# Mutating a nanobody against a staphylococcal 4'-phosphopantetheinyl transferase

The target was a 4'-phosphopantetheinyl transferase domain-containing protein from Staphylococcus.

Target sequence: MILIVNLEKMTTAITKQLAHKQYLFKRNHTKHHYKSNENQHCIGELLVHYGLKTMYQLDPLDWQFKFGAYGKPYIDTPQPVFISLSYSGKYVACAFDQSEIGLDIENLSTIEWQRLKMQFTNEEAQWIDNETQFYMIWTQKEAYAKLTGKGLSEGVATNNVLEPLYFHGQPVAFQTQIKDTLMIQLCQAAPCTQTPMIEVDVATLLK

Starting nanobody, numbered sequentially rather than by an antibody scheme: DVQLVESGGGLVQPGGSLRLSCAASESISSINPMAWYRQGPGEQRELVAVILSDGIASYADSVKGRFTISRDNAKNMVYLLMSNLRPEDTAVYYCNRYGGRPWGQGTQVTVSS

The two are predicted to dock like this:
């Protein structure tokens, strides 16, 4: 299941409540947190708490955040629950599944996609003829990297998403959704079922 | 199975309404995300609606604005209110916790003039 929050719907009152929560969380978390856009990271942590409570009956004392070698967050729970967090602009999203999963979200904006695609594999660069296709390839590469937990440190030109990719000997599948200007990309081992997406208000997370 | 029992299906004319019910155990319905699925003739089972334990819901695009999922945690009940029914809504409807097994018998909905 994918949970998503749109921060553009925040009010001044909600922003003040969030700032107070951020102060409390900073006192209870490690010094190594996301440095850019503290609101997104605080909302991401709240979104994981909300999802674990509403989907898996896990209260904050039943689990804690841990981080992999490439900075991928994961949770230590008695039952397997896998997460993938993604941030783009005013959006924060988290995917939850009982199998390993990779999520990437990107707000579609005007960029120099014709130049940027030259960092991809030759086949991918040749396939991309417009900005939407650029974001599709980009989000698939990011989602796969998050699934493996290795990131793109092995080079963006290495994994070709136009060919079959594998995770633990299983072929992977991609699910693409577009919500307004947001591209949402999910990667996991095949076969997989259609994954629902739920928008959650920031006010719900602060309750 | 005693854990999940779907009911409320039937034959209805296009534009009609039905309310499906799901009786489930408290250990399933009051604390888990609950979902309605459907399977048409020769089709794969598809997700129709999902509702979180706190009542927040999501719908498939094909039913958005026509169907409403709800839950009564005190009664261990999940409902699907179907309005403005179309022939394409003809299917066996199943209730379960999201991502759960096993499946119940389902309830048949047939939309025909």
């Amino acid at each position: 299941m994918i949970l998503i929050v749109n921060l553009e719907k925040m009010t001044t009152a909600i922003t003040k409540q969030l700032a107070h929560k951020q102060y409390l969380f900073k006192r209870n978390h490690t010094k190594h947190h996301y440095k850019s856009n503290e609101n997104q990271h605080c909302i991401g942590e709240l979104l994981v708490h909300y999802g674990l409570k509403t989907m898996y009956q896990l209260d904050p004392l039943d689990w804690q955040f841990k981080f992999g070698a490439y900075g991928k967050p994961y949770i230590d729970t008695p039952q397997p629950v896998f997460i993938s967090l993604s941030y783009s602009g005013k959006y924060v999203a988290c995917a939850f599944d009982q199998s390993e999963i990779g999520l990437d979200i990107e707000n579609l904006s005007t960029i120099e996609w014709q130049r940027l695609k030259m960092q991809f594999t030759n086949e991918e660069a040749q396939w991309i003829d417009n900005e939407t296709q650029f974001y599709m390839i980009w989000t698939q590469k990011e989602a796969y990297a998050k699934l493996t937990g290795k990131g793109l440190s092995e080079g963006v030109a290495t994994n070709n998403v136009l060919e079959p990719l594998y995770f633990h000997g299983q072929p992977v599948a991609f699910q693409t959704q577009i919500k307004d200007t947001l591209m949402i990309q999910l990667c996991q081992a095949a076969p997989c079922t259609q994954t629902p997406m739920i928008e959650v208000d920031v006010a719900t997370l602060l309750k | 199975d005693v854990q999940l029992v779907e009911s409320g299906g039937g034959l209805v004319q296009p534009g009609g309404s039905l309310r499906l019910s799901c009786a489930a155990s408290e250990s399933i319905s009051s604390i888990n995300p609950m979902a309605w699925y459907r399977q048409g003739p020769g089709e794969q089972r598809e997700l129709v609606a999902v509702i979180l334990s706190d009542g927040i819901a999501s719908y498939a695009d094909s039913v958005k604005g026509r169907f409403t999922i709800s839950r009564d945690n005190a009664k261990n009940m999940v409902y699907l209110l179907m309005s403005n029914l179309r022939p394409e809504d003809t299917a066996v409807y199943y209730c379960n916790r999201y991502g759960g097994r096993p499946w119940g018998q389902g309830t048949q909905v047939t939309v025909s003039s």

Every structure and binding effect below was computed, and none was measured.

Mutant 1 was P33→A + I56→N. In the binder, P33 of CDR1 lay against target M55, while I56 of CDR2 only grazed target Y50, I198 and E199. With these mutations, the binder's predicted hold on the target tightened. A33 kept the M55 contact and formed a backbone-to-backbone hydrogen bond with target T54, and N56 hydrogen-bonded to Y50 while resting on I198. Elsewhere, binder N32 met target Q57, and binder Y98 bonded to the backbone of target M1. Replacing proline frees a backbone NH, and asparagine offers a partner for a tyrosine hydroxyl, so either could have helped. Both were carried forward.

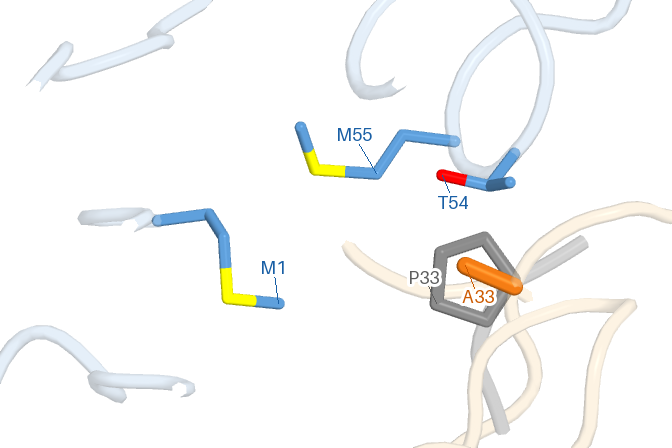
P33→A beside target M1, T54 and M55, with the old side chain in gray, the new one in orange and target residues in blue. The close-ups each come from a single predicted structure, whose polar contacts are dashed; only those that persist from model to model count as bonds in the text.

Mutant 2 was Y98→Q, in CDR3. The tyrosine had covered target M1 and P196 and hydrogen-bonded to the M1 backbone. Following this mutation, modelled binding was greatly reduced. Glutamine still touched both residues but lacked the hydrogen bond. Contacts also rearranged elsewhere: binder A33 let go of target T54 and M55, although binder S29 and N32 gained hydrogen bonds. A flexible amide was probably a poor substitute for a broad ring over methionine and proline.

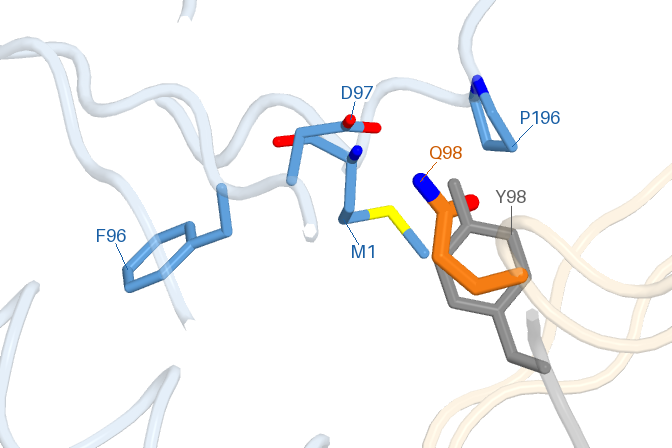
Y98→Q with target M1, F96, D97 and P196.

Mutant 3 was N56→D, replacing the asparagine that bonded to target Y50 and leaned on target I198. The predicted result was a large loss relative to the running best. No reliable pose emerged, so there were no new contacts to read. Aspartate is nearly the same size, which suggests a chemical cause: it cannot donate a hydrogen bond, and it would put negative charge beside hydrophobic I198 and near target E199.

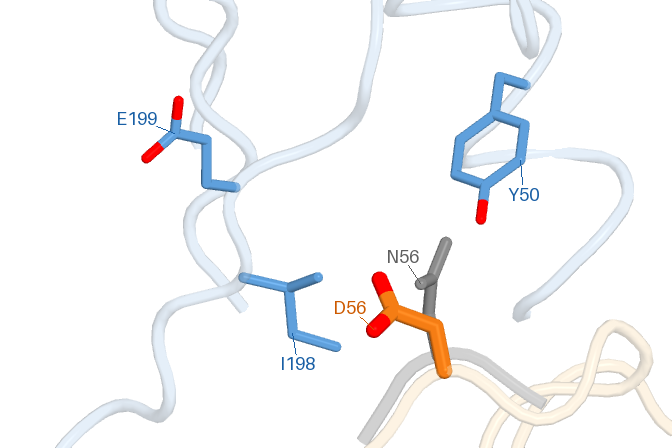
N56→D laid onto the earlier design's pose, with target Y50, I198 and E199.

Mutant 4 was S30→G, at a CDR1 serine that only brushed target Q57. With this mutation, the computed hold was essentially unchanged. Glycine made no steady contact with the target, and the serine side chain had apparently contributed little. The running best kept S30.

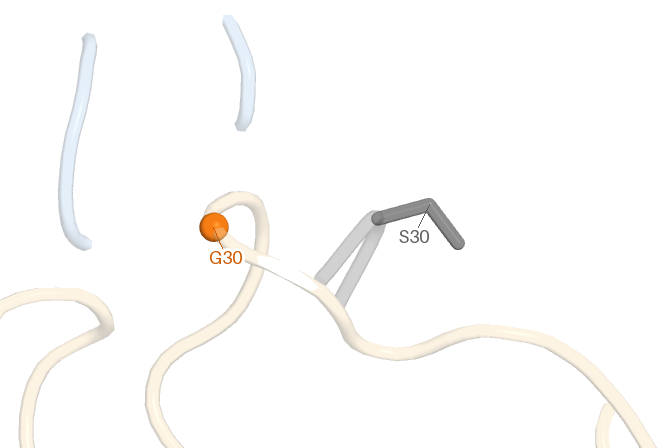
S30→G with the old binder laid onto the new pose and no target residue close enough to draw.

Mutant 5 was I31→L + G99→K. In the running best, I31 of CDR1 made marginal contact with target Q57, as did G99 of CDR3 with target Q98. Following the two mutations, predicted binding was enhanced. L31 settled against Q57, and K99 formed a salt bridge with target D97. Binder S53 gained a main-chain hydrogen bond with target T54, while binder Y98 lost its bond to target M1. The new charge pair was an attractive explanation, but neither mutation was tested alone. This mutant became the running best.

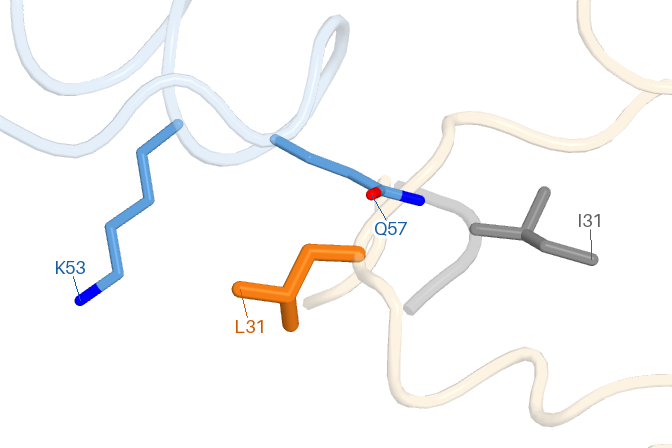
I31→L with target K53 and Q57, the old binder laid onto the new pose.

Mutant 6 was A57→T + Y98→I. Binder A57 scarcely reached target I198, whereas Y98 lay across target M1 and P196. Computed binding showed a large loss against the running best. T57 remained just as peripheral, and I98 kept M1 but lost P196. Isoleucine is hydrophobic yet may have been too short to span both residues, though a cost from the threonine could not be excluded.

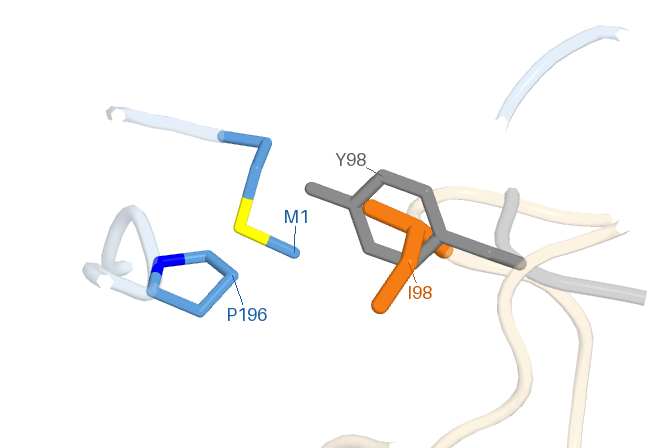
Y98→I with target M1 and P196.

Mutant 7 was V50→E, at a CDR2 valine that also sat against target M1 and P196. With glutamate there, the predicted hold loosened sharply, and the binder could not be placed with confidence. The likely problem was burying a carboxylate against two nonpolar side chains, which would strip it of water without supplying a partner.

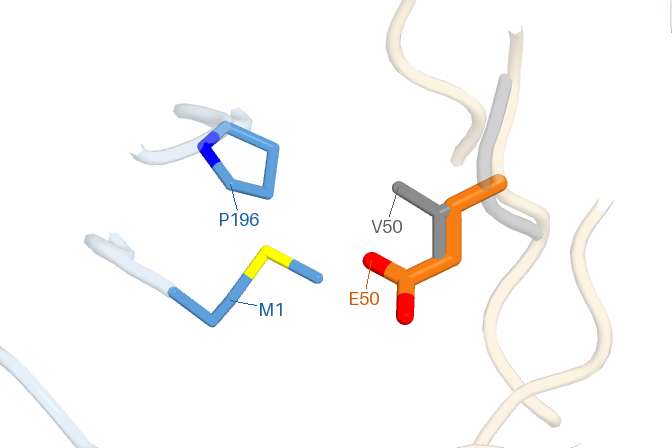
V50→E laid onto the earlier design's pose, with target M1 and P196.

Mutant 8 was L31→I + L52→K. Binder L31 had touched target Q57, and L52 of CDR2 was nestled among target Y50, T54, M55 and I198. Following these mutations, modelled binding fell steeply, and no dependable pose was found. Isoleucine at 31 had been accommodated in earlier designs, so suspicion fell mainly on the lysine, whose charge would enter a largely hydrophobic patch.

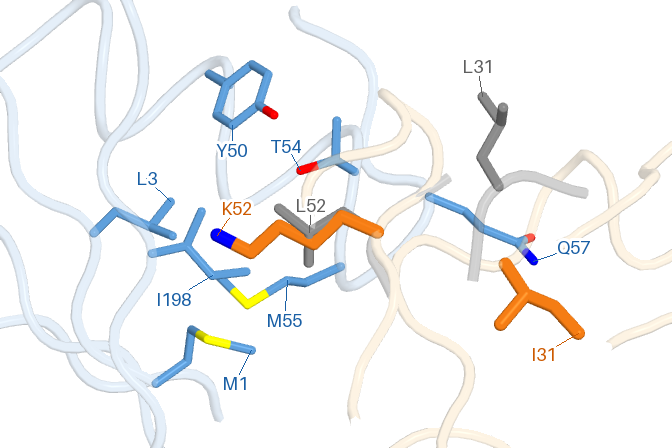
L52→K + L31→I laid onto the earlier design's pose, with target M1, L3, Y50, T54, M55, Q57 and I198.

Mutant 9 was N56→F + Y98→F. Binder N56 had bonded to target Y50 and touched target I198, while Y98 covered target M1 and P196. The prediction for this pair was a large loss relative to the running best. The pose was too uncertain to assign contacts. Phenylalanine at 56 would add bulk and give up the hydrogen bond, whereas at 98 it removes only a hydroxyl. The first looked more disruptive, but their effects were not separated.

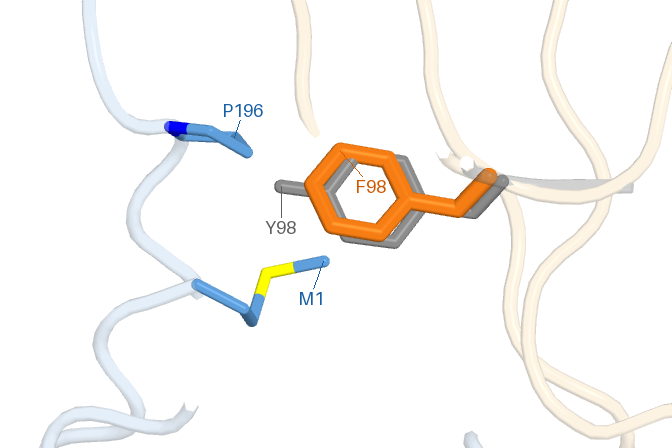
Y98→F laid onto the earlier design's pose, with target M1 and P196.

Mutant 10 was N32→G, at a CDR1 asparagine that lay against target Q57 and hydrogen-bonded to it. With glycine in its place, the modelled hold tightened. G32 only skimmed target T54, M55 and Q57, and binder L52 lost its M55 contact, but the backbone of binder S29 now bonded to Q57. Glycine's small size and conformational freedom may have let the loop sit more comfortably, outweighing the lost side-chain contacts. The mutation joined the running best.

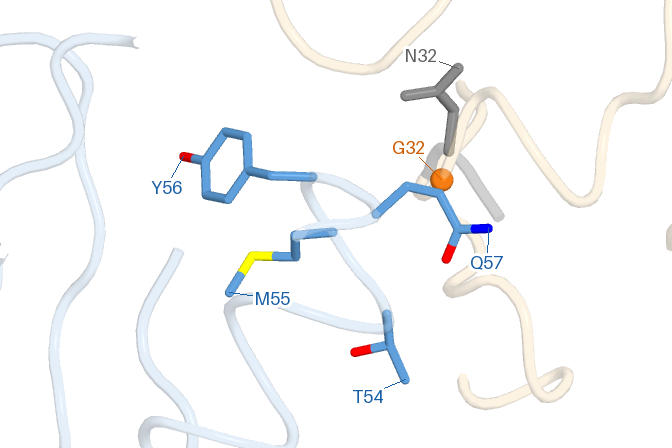
N32→G with target T54, M55, Y56 and Q57.

Mutant 11 was D54→N + N56→L. Both CDR2 residues had hydrogen-bonded to target Y50, with D54 also resting on target Y50 and T54, and N56 on target I198. Following the double mutation, predicted binding was much reduced. N54 retained its interactions with Y50 but lost T54, and L56 kept only the I198 contact. Losing one bond to the tyrosine, the aspartate's charge, or both could have been responsible.

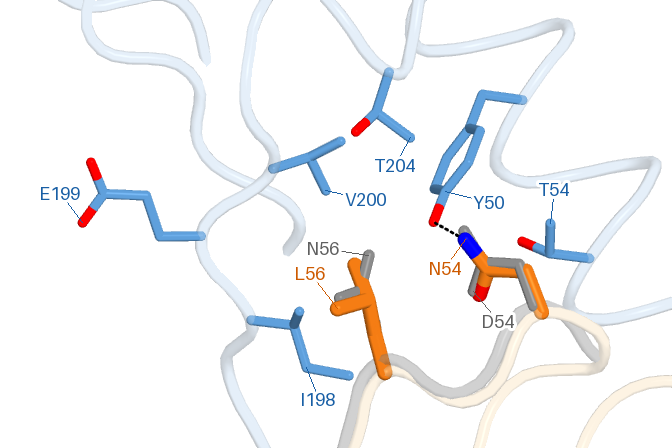
D54→N + N56→L with target Y50, T54, I198, E199, V200 and T204.

Mutant 12 was S53→R + K99→R. Binder S53 had touched target T54 and shared a backbone hydrogen bond with it, while K99 paired with target D97. Binding was computed to fall short of the running best. Both arginines preserved those interactions, but the bond from binder S29 to target Q57 disappeared. The contacts at the mutated sites did not explain the loss, and the larger side chains found no new partners.

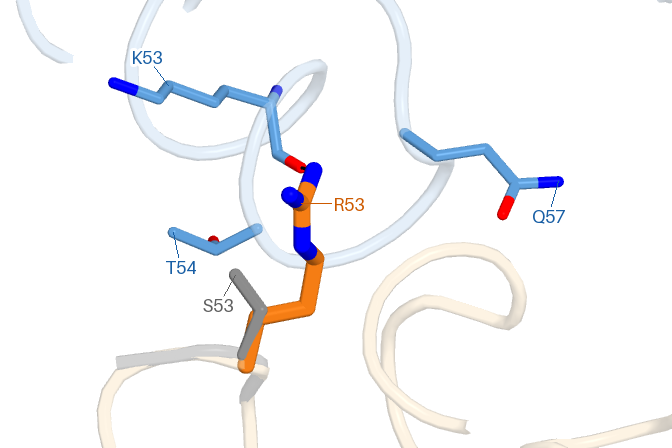
S53→R with target K53, T54 and Q57.

Mutant 13 was G32→Y + D54→N. Binder G32 had lightly touched target T54, M55 and Q57, while D54 bonded to target Y50 and lay against it and T54. With these mutations, the predicted hold loosened greatly. The pose shifted: Y32 met Q57, and N54 moved over to bond with target D201 and touch target T204. Binder L31, L52 and S53 picked up contacts, but CDR1 lost the backbone bonds from S29 to target Q57 and from A33 to target M55. Since N54 had stayed on Y50 in mutant 11, the bulky tyrosine plausibly drove the displacement.

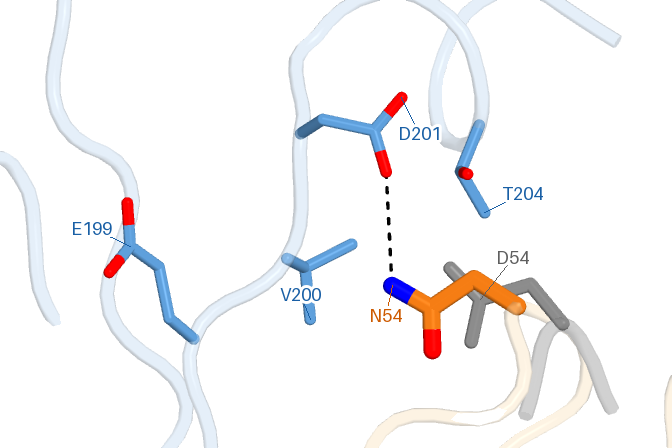
D54→N with target E199, V200, D201 and T204, the old binder laid onto the new pose.

Mutant 14 was S29→H, at the serine whose backbone bonded to target Q57. Following this mutation, computed binding was about the same. Histidine made the same bond, as might be expected of an interaction that used the main chain rather than the side chain. The running best retained serine.

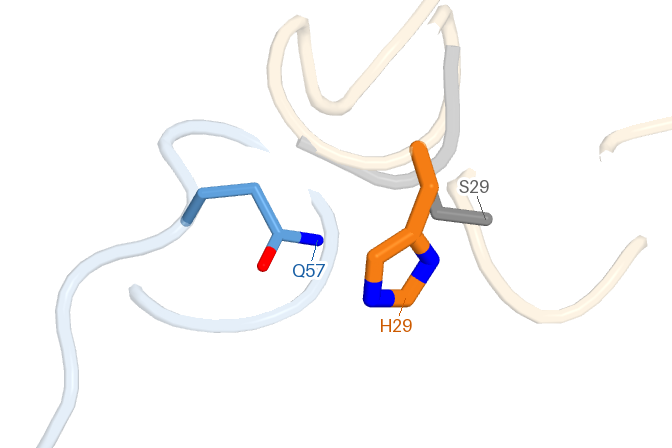
S29→H with target Q57.

Mutant 15 was S30→G + D54→Y. Binder S30 had grazed target Q57, while D54 contacted target Y50 and T54 and hydrogen-bonded to the former. The modelled result was a large loss relative to the running best. G30 stayed marginal, and Y54 touched both target residues without making the hydrogen bond. Binder L52 also came away from Y50. Because S30→G alone had been neutral in an earlier background, the large ring at 54 was the likelier cause.

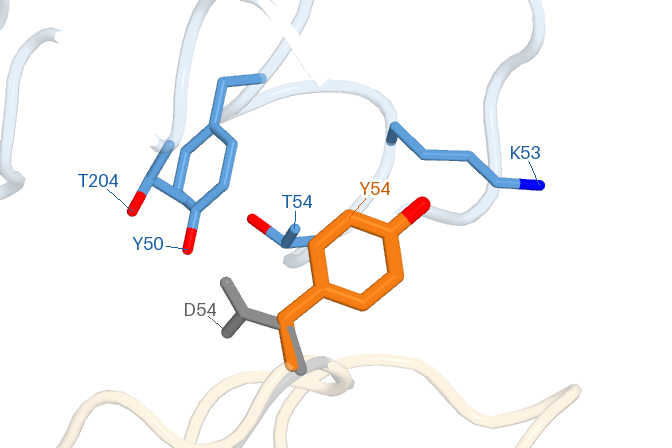
D54→Y with target Y50, K53, T54 and T204.

Mutant 16 was G32→E, at the glycine lying just within reach of target T54, M55 and Q57. With glutamate there, the predicted hold loosened. Binder E32 and L31 both pressed against Q57, but the bond from the S29 backbone to that residue was lost. Asparagine, tyrosine and glutamate at 32 had each contacted Q57 in designs lacking that bond, suggesting that a side chain here competed with a more favorable loop arrangement.

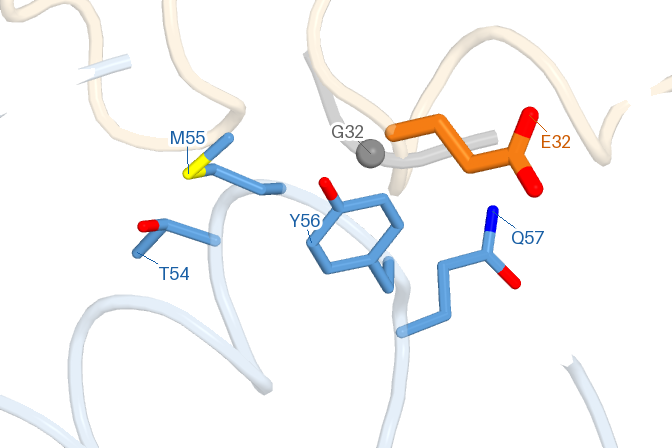
G32→E with target T54, M55, Y56 and Q57.

Mutant 17 was L52→S, at the leucine seated against target Y50, T54 and I198. Following this mutation, modelled binding was severely reduced. Serine made only glancing contact with target Y50, T54 and M55, and binder S29 lost its bond to target Q57. This single mutation showed the leucine's importance, probably as a nonpolar plug for a space that serine was too small and polar to fill.

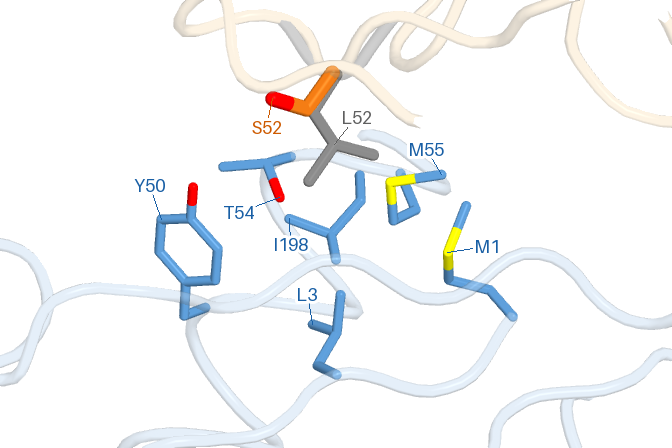
L52→S with target M1, L3, Y50, T54, M55 and I198.

Mutant 18 was A33→Q + S58→E. Binder A33 had rested on target M55 and made main-chain hydrogen bonds with both it and target T54. Binder S58 had bonded to the backbone of target M197 and touched target I198. Predicted binding came out far below the running best. Q33 lost the T54 bond, E58 lost the M197 bond, and binder Y98 slipped off target M1. Both sites lay close to the target's main chain, where longer side chains may not have fitted, but the loss could not be assigned to either.

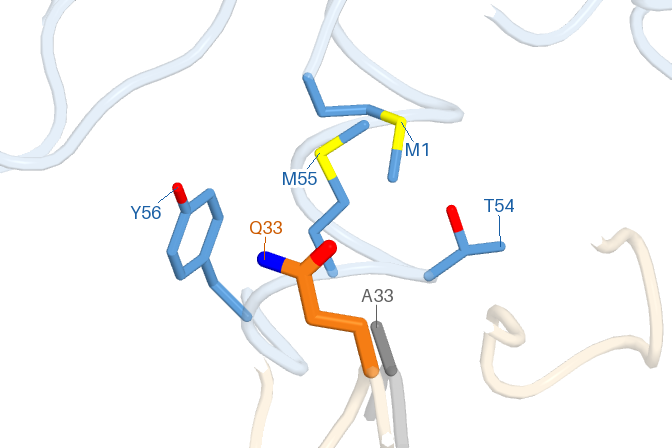
A33→Q with target M1, T54, M55 and Y56.

The best design overall was mutant 10, carrying I31→L + N32→G + P33→A + I56→N + G99→K. It was predicted to bind far better than the starting nanobody, and its interface was modelled with confidence.

Final sequence: DVQLVESGGGLVQPGGSLRLSCAASESISSLGAMAWYRQGPGEQRELVAVILSDGNASYADSVKGRFTISRDNAKNMVYLLMSNLRPEDTAVYYCNRYKGRPWGQGTQVTVSS

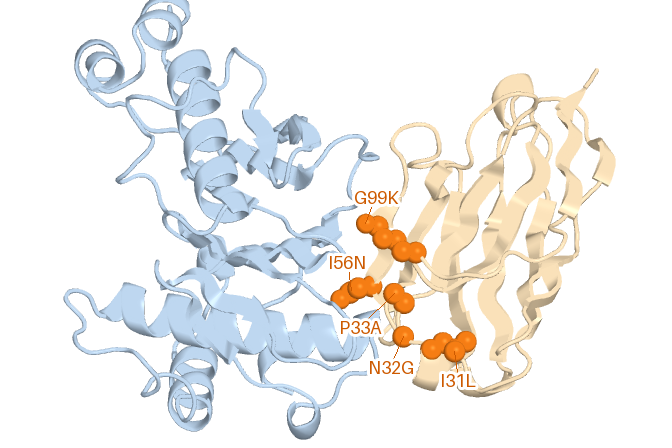
The whole final complex, with the target in pale blue, the binder in pale orange and side chains that differ from the start as orange spheres.

Against this target, the predictions favored a hydrophobic center. Binder L52 sat against target Y50, T54 and I198, binder V50 and Y98 covered target M1 and P196, and framework L47 added to the P196 contact. Leucine at 52, valine at 50 and tyrosine at 98 outperformed every replacement tried.

Around that center, they favored short polar side chains: binder D54 and N56 bonding to target Y50, and S58 to the backbone of target M197. Binder S53 paired its backbone with that of target T54, and K99 supplied a positive charge for target D97. In CDR1, small residues did best at 32 and 33, where glycine and alanine accompanied main-chain bonds to target T54, M55 and Q57. Binder positions 29 and 30 tolerated the single mutations tried. Of the five retained mutations, only N32→G was tested by itself.

The predictions argued against charge in the hydrophobic center, aspartate at binder position 56, shrinking 52 or 98, and restoring a side chain at 32. Larger residues at binder positions 33, 53, 54, 56 and 58 also looked unfavorable, although that evidence came only from paired mutations.